The binder, an antibody Fv, covers a patch of strands and loops on a cupin from Actinomycetota, where acidic side chains lie alongside small hydrophobic surfaces. All structures and binding effects here are computed predictions, not laboratory measurements.

Target: MTAPDNPEIGPIGDRVLYEDEHVRIWEMILEPGQRSPLHHHENDYVVVVVEGDHVTVEPDEASEERSGDGYGSVVVEPGQSVFLHKGATEVAINSGVRRYRDIQVELLG

Starting design: VH: EVQLLESGGGLVQPGGSLRLSCAASGLTFSNSFMTWVRQAPGKGLEWVSGINSGGDATYYADSVKGRFTISRDNSKNTLYLQMNSLRAEDTAVYYCAKLNISLEYLDYWGQGTLVTVSS VL: DIQMTQSPSSLSASVGDRVTITCRSSQGIGNFLAWYQQKPEKAPQSLIYAASNLLSGVPSRFSGSGSGTDFTLTISNLQPEDFATYYCQQSNLIELTFGGGTKVEIK

Predicted starting complex, target first:
Amino acid sequence: MTAPDNPEIGPIGDRVLYEDEHVRIWEMILEPGQRSPLHHHENDYVVVVVEGDHVTVEPDEASEERSGDGYGSVVVEPGQSVFLHKGATEVAINSGVRRYRDIQVELLG
Amino acid sequence: EVQLLESGGGLVQPGGSLRLSCAASGLTFSNSFMTWVRQAPGKGLEWVSGINSGGDATYYADSVKGRFTISRDNSKNTLYLQMNSLRAEDTAVYYCAKLNISLEYLDYWGQGTLVTVSS
Amino acid sequence: DIQMTQSPSSLSASVGDRVTITCRSSQGIGNFLAWYQQKPEKAPQSLIYAASNLLSGVPSRFSGSGSGTDFTLTISNLQPEDFATYYCQQSNLIELTFGGGTKVEIK
Repeated sequence: MTAPDNPEIGPIGDRVLYEDEHVRIWEMILEPGQRSPLHHHENDYVVVVVEGDHVTVEPDEASEERSGDGYGSVVVEPGQSVFLHKGATEVAINSGVRRYRDIQVELLG
Repeated sequence: EVQLLESGGGLVQPGGSLRLSCAASGLTFSNSFMTWVRQAPGKGLEWVSGINSGGDATYYADSVKGRFTISRDNSKNTLYLQMNSLRAEDTAVYYCAKLNISLEYLDYWGQGTLVTVSS
Repeated sequence: DIQMTQSPSSLSASVGDRVTITCRSSQGIGNFLAWYQQKPEKAPQSLIYAASNLLSGVPSRFSGSGSGTDFTLTISNLQPEDFATYYCQQSNLIELTFGGGTKVEIK
């Protein structure tokens, strides 16, 4: 009868580069002004910035409470690396003027 | 129910300033990406500015860059638009609108506040 | 910056007609295209998101299609309440842009 209120949850990156029982490694690329699909981080992860200058992470607005971390705007530079806790449901936005590319290493156990 | 209520419009001379406010209720404002959209009399819609949920990323149409400043106070559930160096072509109804960041459309709109820039 | 070209700028139609409104973007935007309806002296109301998904409460006589650069809004069996101005809007970039609008008038 009515359309779904929420979009389907998409993957955390564009493609998987590597996976075993310990880690899953993703690549994400966003052109300036582009945003990712809505995605959920089921695992703790490390983000390694390959290129970019500014990124903004927005929470899923349907959530009453923010879960996880990594929300907000940040200046980024190649080589920057950060550990982030699982639980976020989010949209990433390239809020800079350069192509944004990162590598995300999910910690599976 | 979600409500967005704009205020602060009025008549102003060219070169003048005006600050618009948008009071929000019925939503988690601090999680919401907010925008201003304007419409000149008899004309189409023009996106003016946007601001992320935390207020630390802002976006502007070229026509208003350097003259308008979007801001928000999440403790008051209020969005602002400071408009400086106003010109006749800024005359419009200004709408507060919420961007649904996940589904990618403007899902809630206020009723608008009229700004008239005239000698 | 993505330019949205909407056509026609206006059209006249009768109740019961099928009308088609087109929207073209200056670059590829995938399916990141929304449609809005605006009646005189009212705020716009959302009809369609992601090119083809009808929002809750929108009559099934409205449909959207397209991807990339070319998009259409179709209203089948036009009703008296459908006489309004329609706008497309791209959301491929966070700096949103609207088409110029299409006014649908009663013949």

Numbering runs sequentially along each chain. Each candidate is compared with the incumbent, the best design so far.

Problem: Is predicted binding lost with heavy-chain S53G + I101G + L103E?

Solution: Yes, it declines sharply, and no reliable pose emerges. The swaps remove the serine hydroxyl bonded to target E58, the isoleucine against target R35 and V91, and the leucine against target P7. Any of these losses could matter.

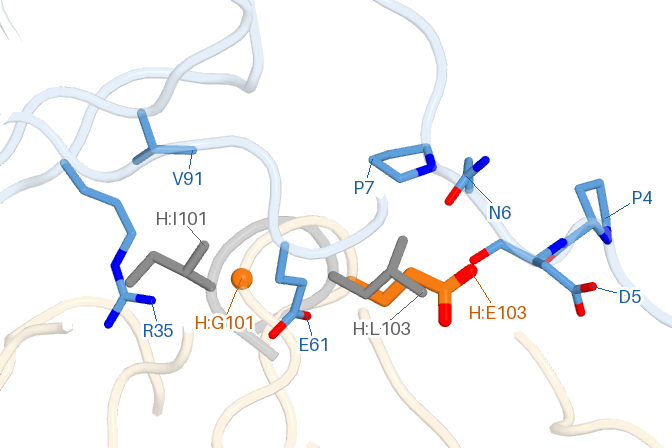
Heavy-chain I101G + L103E overlaid on the earlier pose near target P7, R35 and V91, with old side chains gray, new ones orange and target residues blue. Here and below, any dashes link polar atoms that lie close in one sampled model; the text counts only contacts that most of the models share.

Problem: Characterise the predicted effect of heavy-chain N31E + S53E + D56Y.

Solution: Strongly unfavourable, with no dependable pose. The original residues hydrogen-bond to target S63, R66, E58 and S73. A glutamate at 53 probably repels target E58.

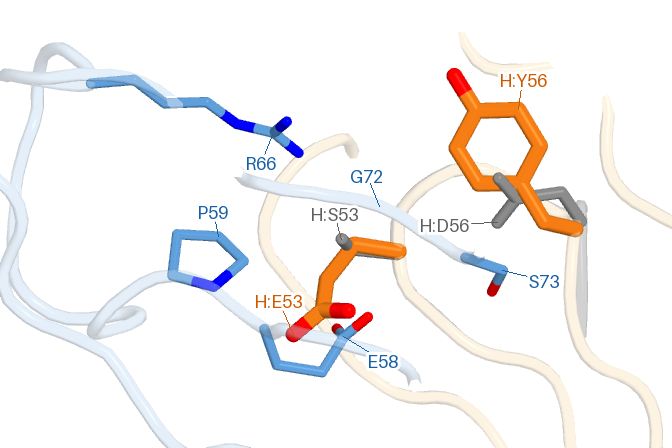
Heavy-chain S53E + D56Y overlaid on the earlier pose near target E58 and S73.

Problem: Does modelled binding survive heavy-chain E104Y + light-chain N92H + I94V intact?

Solution: Yes, and it improves, making this the incumbent. Y104 keeps contact with target R35, adds V91 and hydrogen-bonds to the S36 and L38 backbone. H92 rests against target Q34 and bonds backbone to backbone with R35, while V94 keeps its backbone bond to target G33. Together these gains seem to outweigh hydrogen bonds lost at target R66 and S73.

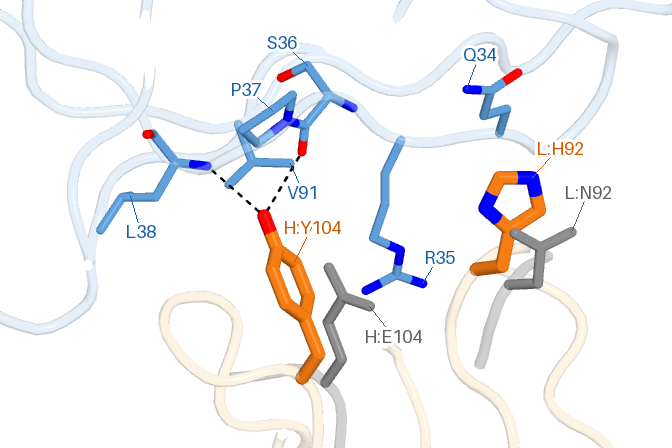
Heavy-chain E104Y + light-chain N92H beside target Q34, R35, S36 and L38.

Problem: With light-chain H92Y + E95Q, is the binder expected to hold on differently?

Solution: Yes, it holds better in the model and becomes the incumbent. Y92 stays against target Q34 without the R35 backbone bond, and Q95 grazes target G33. Elsewhere, heavy-chain F33 reaches target I93. Shedding a negative charge may help, but neither swap is tested alone.

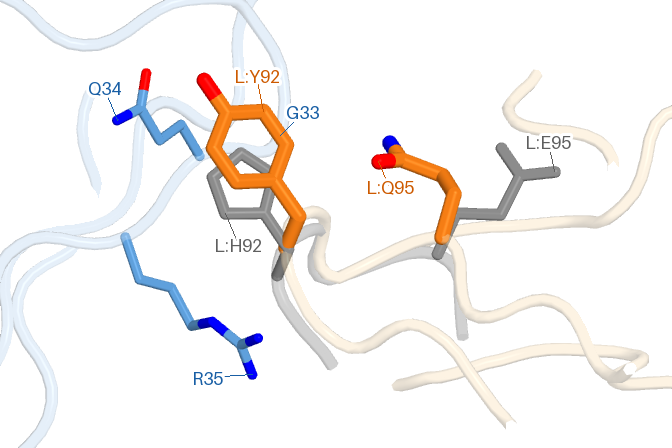
Light-chain H92Y + E95Q beside target G33, Q34 and R35.

Problem: Is predicted binding lost with heavy-chain G54K + Y59F + S102A?

Solution: No, it improves, and all these swaps carry forward. K54 makes a new contact with target G72, and its positive charge may suit the acidic surroundings. F59 still meets target S95 without a hydroxyl, while A102 keeps target L38 but leaves P7.

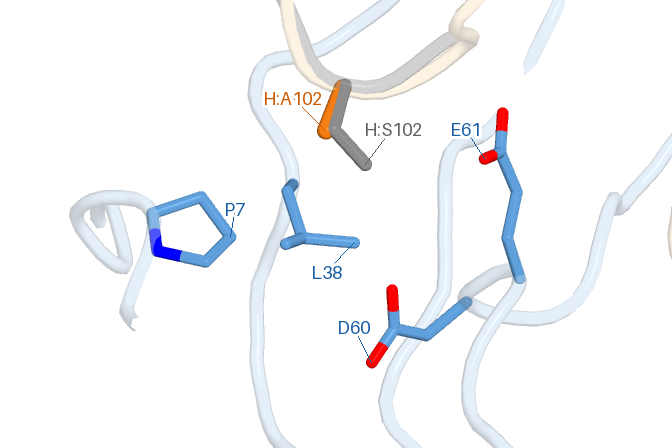
Heavy-chain S102A near target P7 and L38.

Problem: Characterise the predicted effect of heavy-chain S53D + F59L + light-chain Y92S.

Solution: Strongly unfavourable, and the pose is uncertain. Aspartate brings like charge toward target E58, and the other swaps remove aromatic rings from target S95 and Q34.

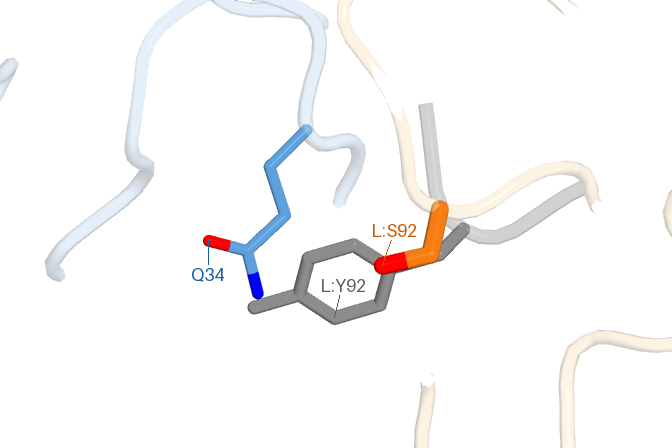
Light-chain Y92S overlaid on the earlier pose near target Q34.

Problem: Does modelled binding survive heavy-chain N100E + light-chain Q95L intact?

Solution: No, it weakens greatly. N100 only brushes target A3 and E61, whereas E100 meets A3 and puts a carboxylate close to D60 and E61, probably repelling them. Heavy-chain I101 loses its backbone bond to target E61, and L95 makes no steady contact.

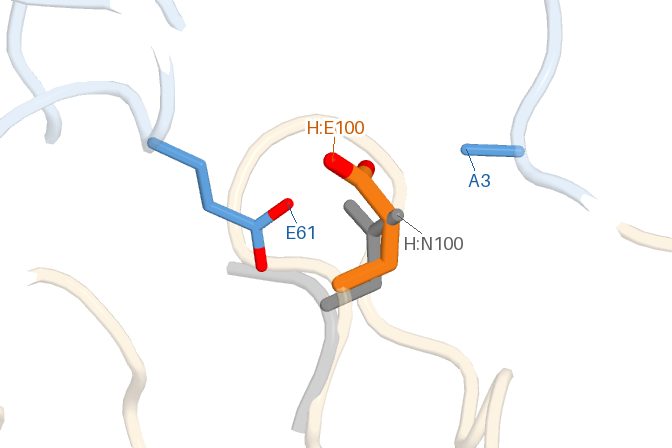
Heavy-chain N100E near target A3 and E61.

Problem: With heavy-chain F59K + light-chain L93Y + Q95D, is the binder expected to hold on differently?

Solution: Yes, it holds far worse, with no trustworthy pose. Lysine replaces the ring on target S95, tyrosine may crowd target G33 and Q34 where leucine fits, and aspartate restores a negative charge at 95.

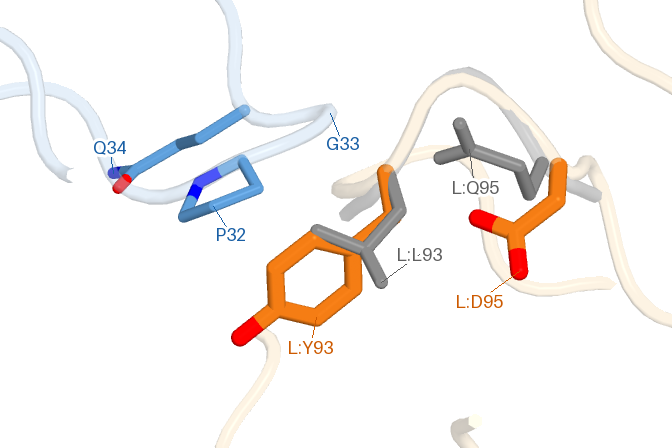
Light-chain L93Y + Q95D overlaid on the earlier pose near target G33 and Q34.

Problem: Is predicted binding lost with heavy-chain S53I + I101D + Y104W?

Solution: Yes, it falls steeply, leaving the pose unresolved. Isoleucine cannot supply serine's side-chain bond to target E58. Aspartate puts charge where I101 lies against target E58 and V91, and tryptophan adds bulk beside target R35.

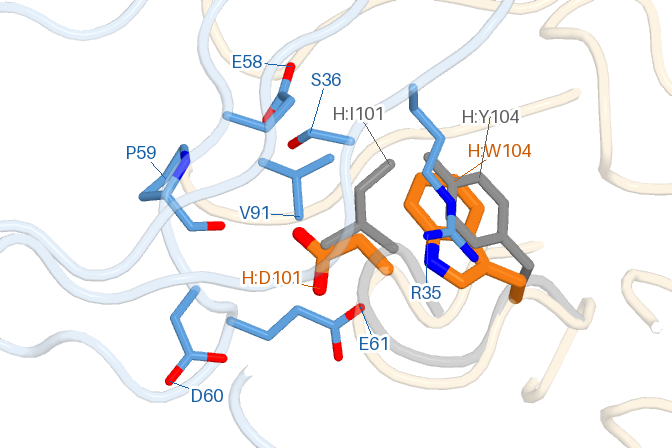
Heavy-chain I101D + Y104W overlaid on the earlier pose near target R35, E58 and V91.

Problem: Characterise the predicted effect of heavy-chain K54S + I101V + Y104E.

Solution: Unfavourable: binding suffers. S54 only skims target G72, and the shorter V101 keeps target V91 but loses E58 and the E61 backbone bond. E104 forms a salt bridge with target R35, which does not rescue the combination.

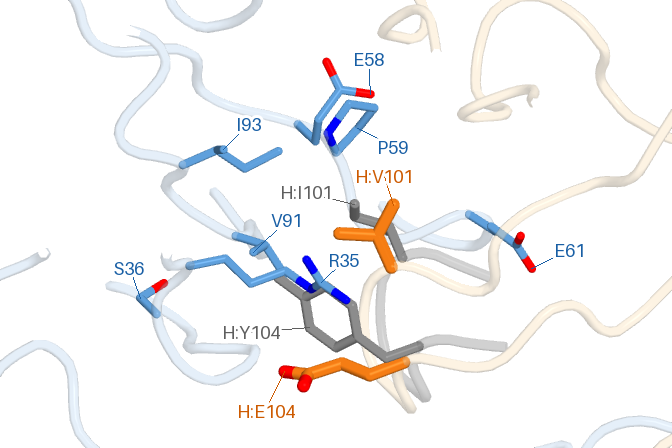
Heavy-chain I101V + Y104E near target R35, E58, E61 and V91.

Problem: Does modelled binding survive heavy-chain F59L + light-chain L55R intact?

Solution: No, it weakens greatly. L59 no longer reaches target S95, and R55 abandons leucine's packing against target T2 and A3. Heavy-chain D56 also loses hydrogen bonds to target S73, so the damage appears to spread.

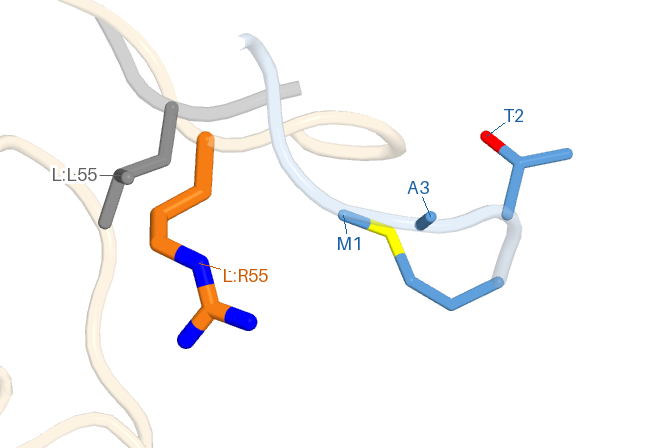
Light-chain L55R near target T2 and A3.

Problem: With heavy-chain D56Y + Y104T + light-chain S56K, is the binder expected to hold on differently?

Solution: Yes, its predicted hold weakens. Y56 touches target S73 but lacks aspartate's hydrogen bonds there, a plausible cost. T104 still meets target R35, and K56 keeps only the backbone bond to target T2.

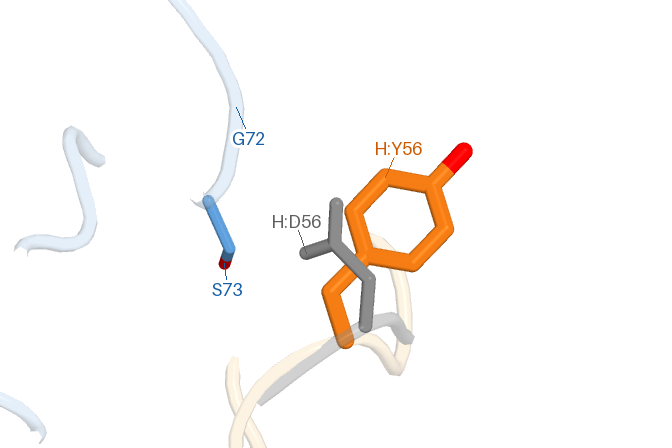
Heavy-chain D56Y beside target G72 and S73.

Problem: Is predicted binding lost with heavy-chain F33T + Y105R + light-chain Y49L?

Solution: Yes, it declines. T33 trades packing on target E58 and I93 for a hydrogen bond to E58, while R105 and L49 lose target A3 and P4 respectively. Broad aromatic faces seem to suit these spots.

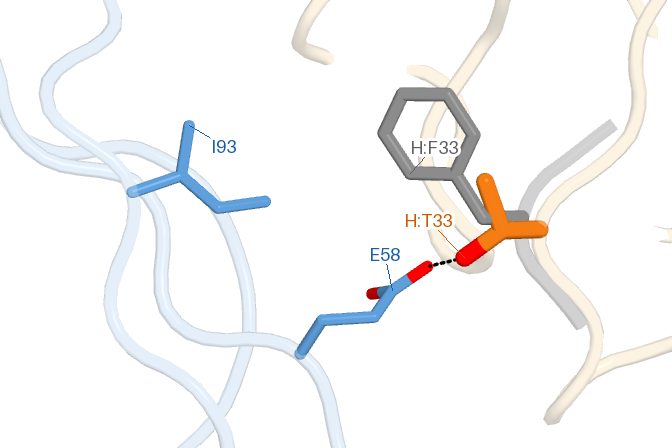
Heavy-chain F33T near target E58 and I93.

Problem: Characterise the predicted effect of light-chain Y49F + S56F + V94Q.

Solution: Strongly unfavourable, with no credible pose. The swaps remove a hydroxyl from the ring on target P4, add bulk at target T2, and put a longer, polar side chain by target G33 and I93. The culprit is unclear.

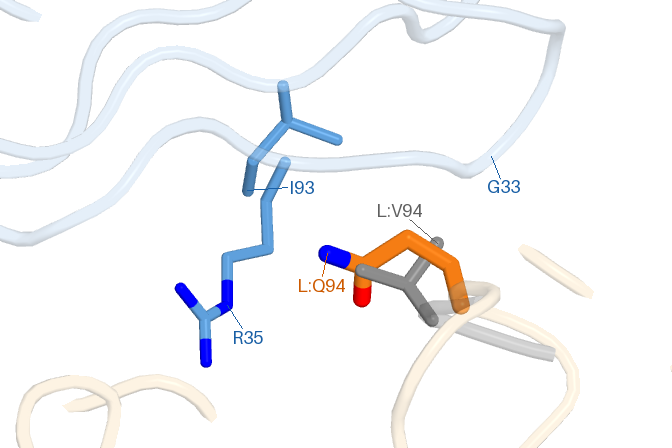
Light-chain V94Q overlaid on the earlier pose near target G33 and I93.

Problem: Does modelled binding survive heavy-chain L103F + light-chain V94T intact?

Solution: No, it weakens. F103 keeps target P4 and P7 but loses A3. T94 retains the backbone bond to target G33 but stops packing on G33 and I93. Threonine is about valine's size, so its polarity may be the difficulty.

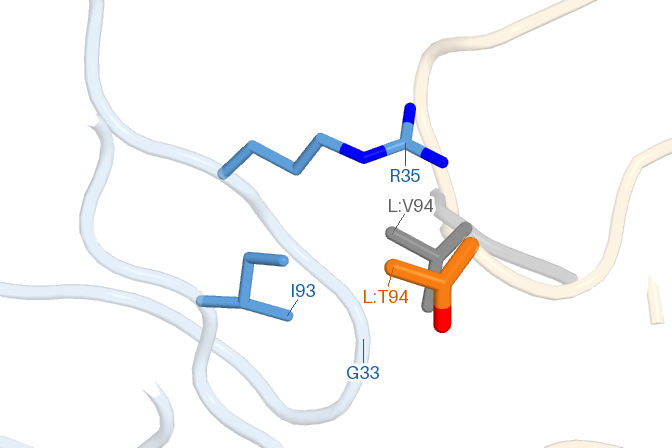
Light-chain V94T near target G33 and I93.

Problem: With heavy-chain I101M + light-chain F32L + S56L, is the binder expected to hold on differently?

Solution: Not really; the prediction is about the same, and the incumbent stays. M101 keeps target V91 and exchanges E58 and E61 for R35 and I93. L32 gives up only a faint contact with target R35, and L56 preserves serine's contacts with target T2.

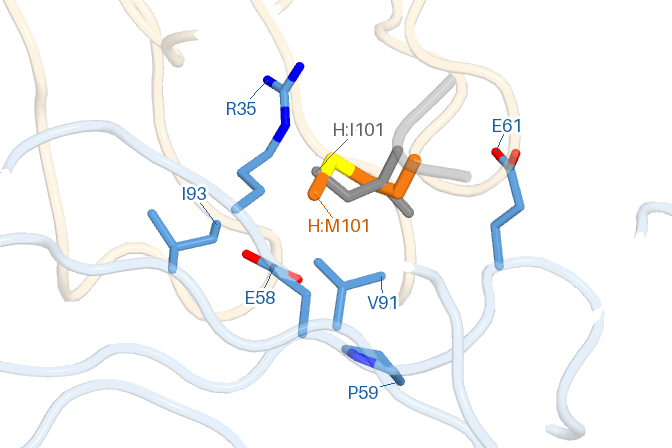
Heavy-chain I101M near target R35, V91 and I93.

Problem: Is predicted binding lost with heavy-chain Y104L + light-chain L55I + L93P?

Solution: Yes, it drops sharply, and no pose is convincing. Target R35 loses its aromatic partner, and the side chain on target T2 and A3 changes shape. Proline may distort the loop that meets target G33 and Q34.

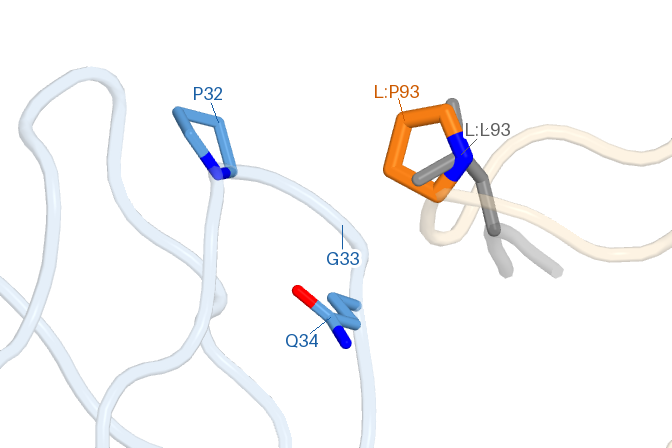
Light-chain L93P overlaid on the earlier pose near target G33 and Q34.

Problem: Characterise the predicted effect of heavy-chain N31Q + A57L.

Solution: Unfavourable: binding suffers. The longer Q31 keeps target P59 and a bond to the E61 backbone but loses the one to S63. L57 adds target S95 to its T56 contact, yet heavy-chain N52 leaves target T56, suggesting crowding.

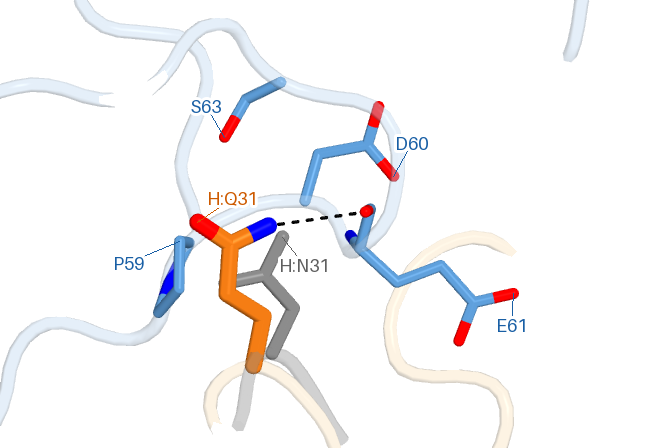
Heavy-chain N31Q near target P59, E61 and S63.

The best design carries heavy-chain G54K + Y59F + S102A + E104Y and light-chain N92Y + I94V + E95Q. Its predicted binding is far better than the start's, and its modelled interface is confident.

Final design: VH: EVQLLESGGGLVQPGGSLRLSCAASGLTFSNSFMTWVRQAPGKGLEWVSGINSKGDATFYADSVKGRFTISRDNSKNTLYLQMNSLRAEDTAVYYCAKLNIALYYLDYWGQGTLVTVSS VL: DIQMTQSPSSLSASVGDRVTITCRSSQGIGNFLAWYQQKPEKAPQSLIYAASNLLSGVPSRFSGSGSGTDFTLTISNLQPEDFATYYCQQSYLVQLTFGGGTKVEIK

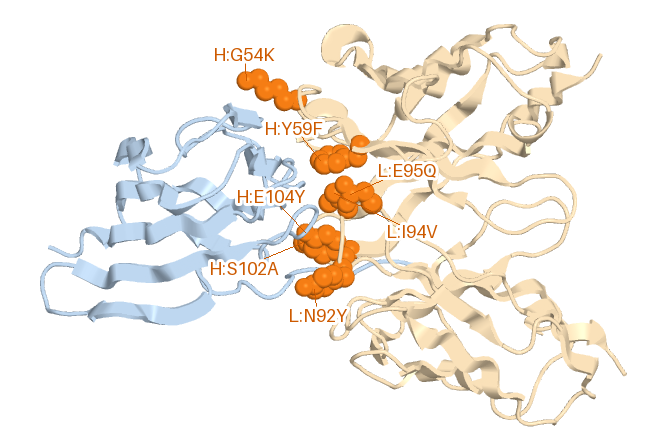
The final complex, with the target pale blue, the binder pale orange and changed side chains as orange spheres.

Because the swaps come in groups, preferences at single positions are inferences. Along target E58 to S73, the predictions favour compact hydrogen-bonding partners: heavy-chain N31 for the E61 and S63 backbone, S53 for E58, and D56 for S73. Heavy-chain K98 supplies a salt bridge to target E61, and K54 rests on target G72.

Elsewhere they favour hydrophobic and aromatic packing. Heavy-chain F33 covers target I93, F59 meets S95, Y104 meets R35, and isoleucine or perhaps methionine at 101 covers V91. Light-chain Y92, L93 and V94 hold target G33 and Q34. Heavy-chain L103 and Y105, with light-chain Y49 and L55, cover the target's N-terminal stretch.

The predictions argue against adding acids near target E58, D60 and E61, replacing heavy-chain S53 or D56, shrinking the aromatics at heavy-chain 33 and 59, and putting polar side chains at light-chain 55 and 94.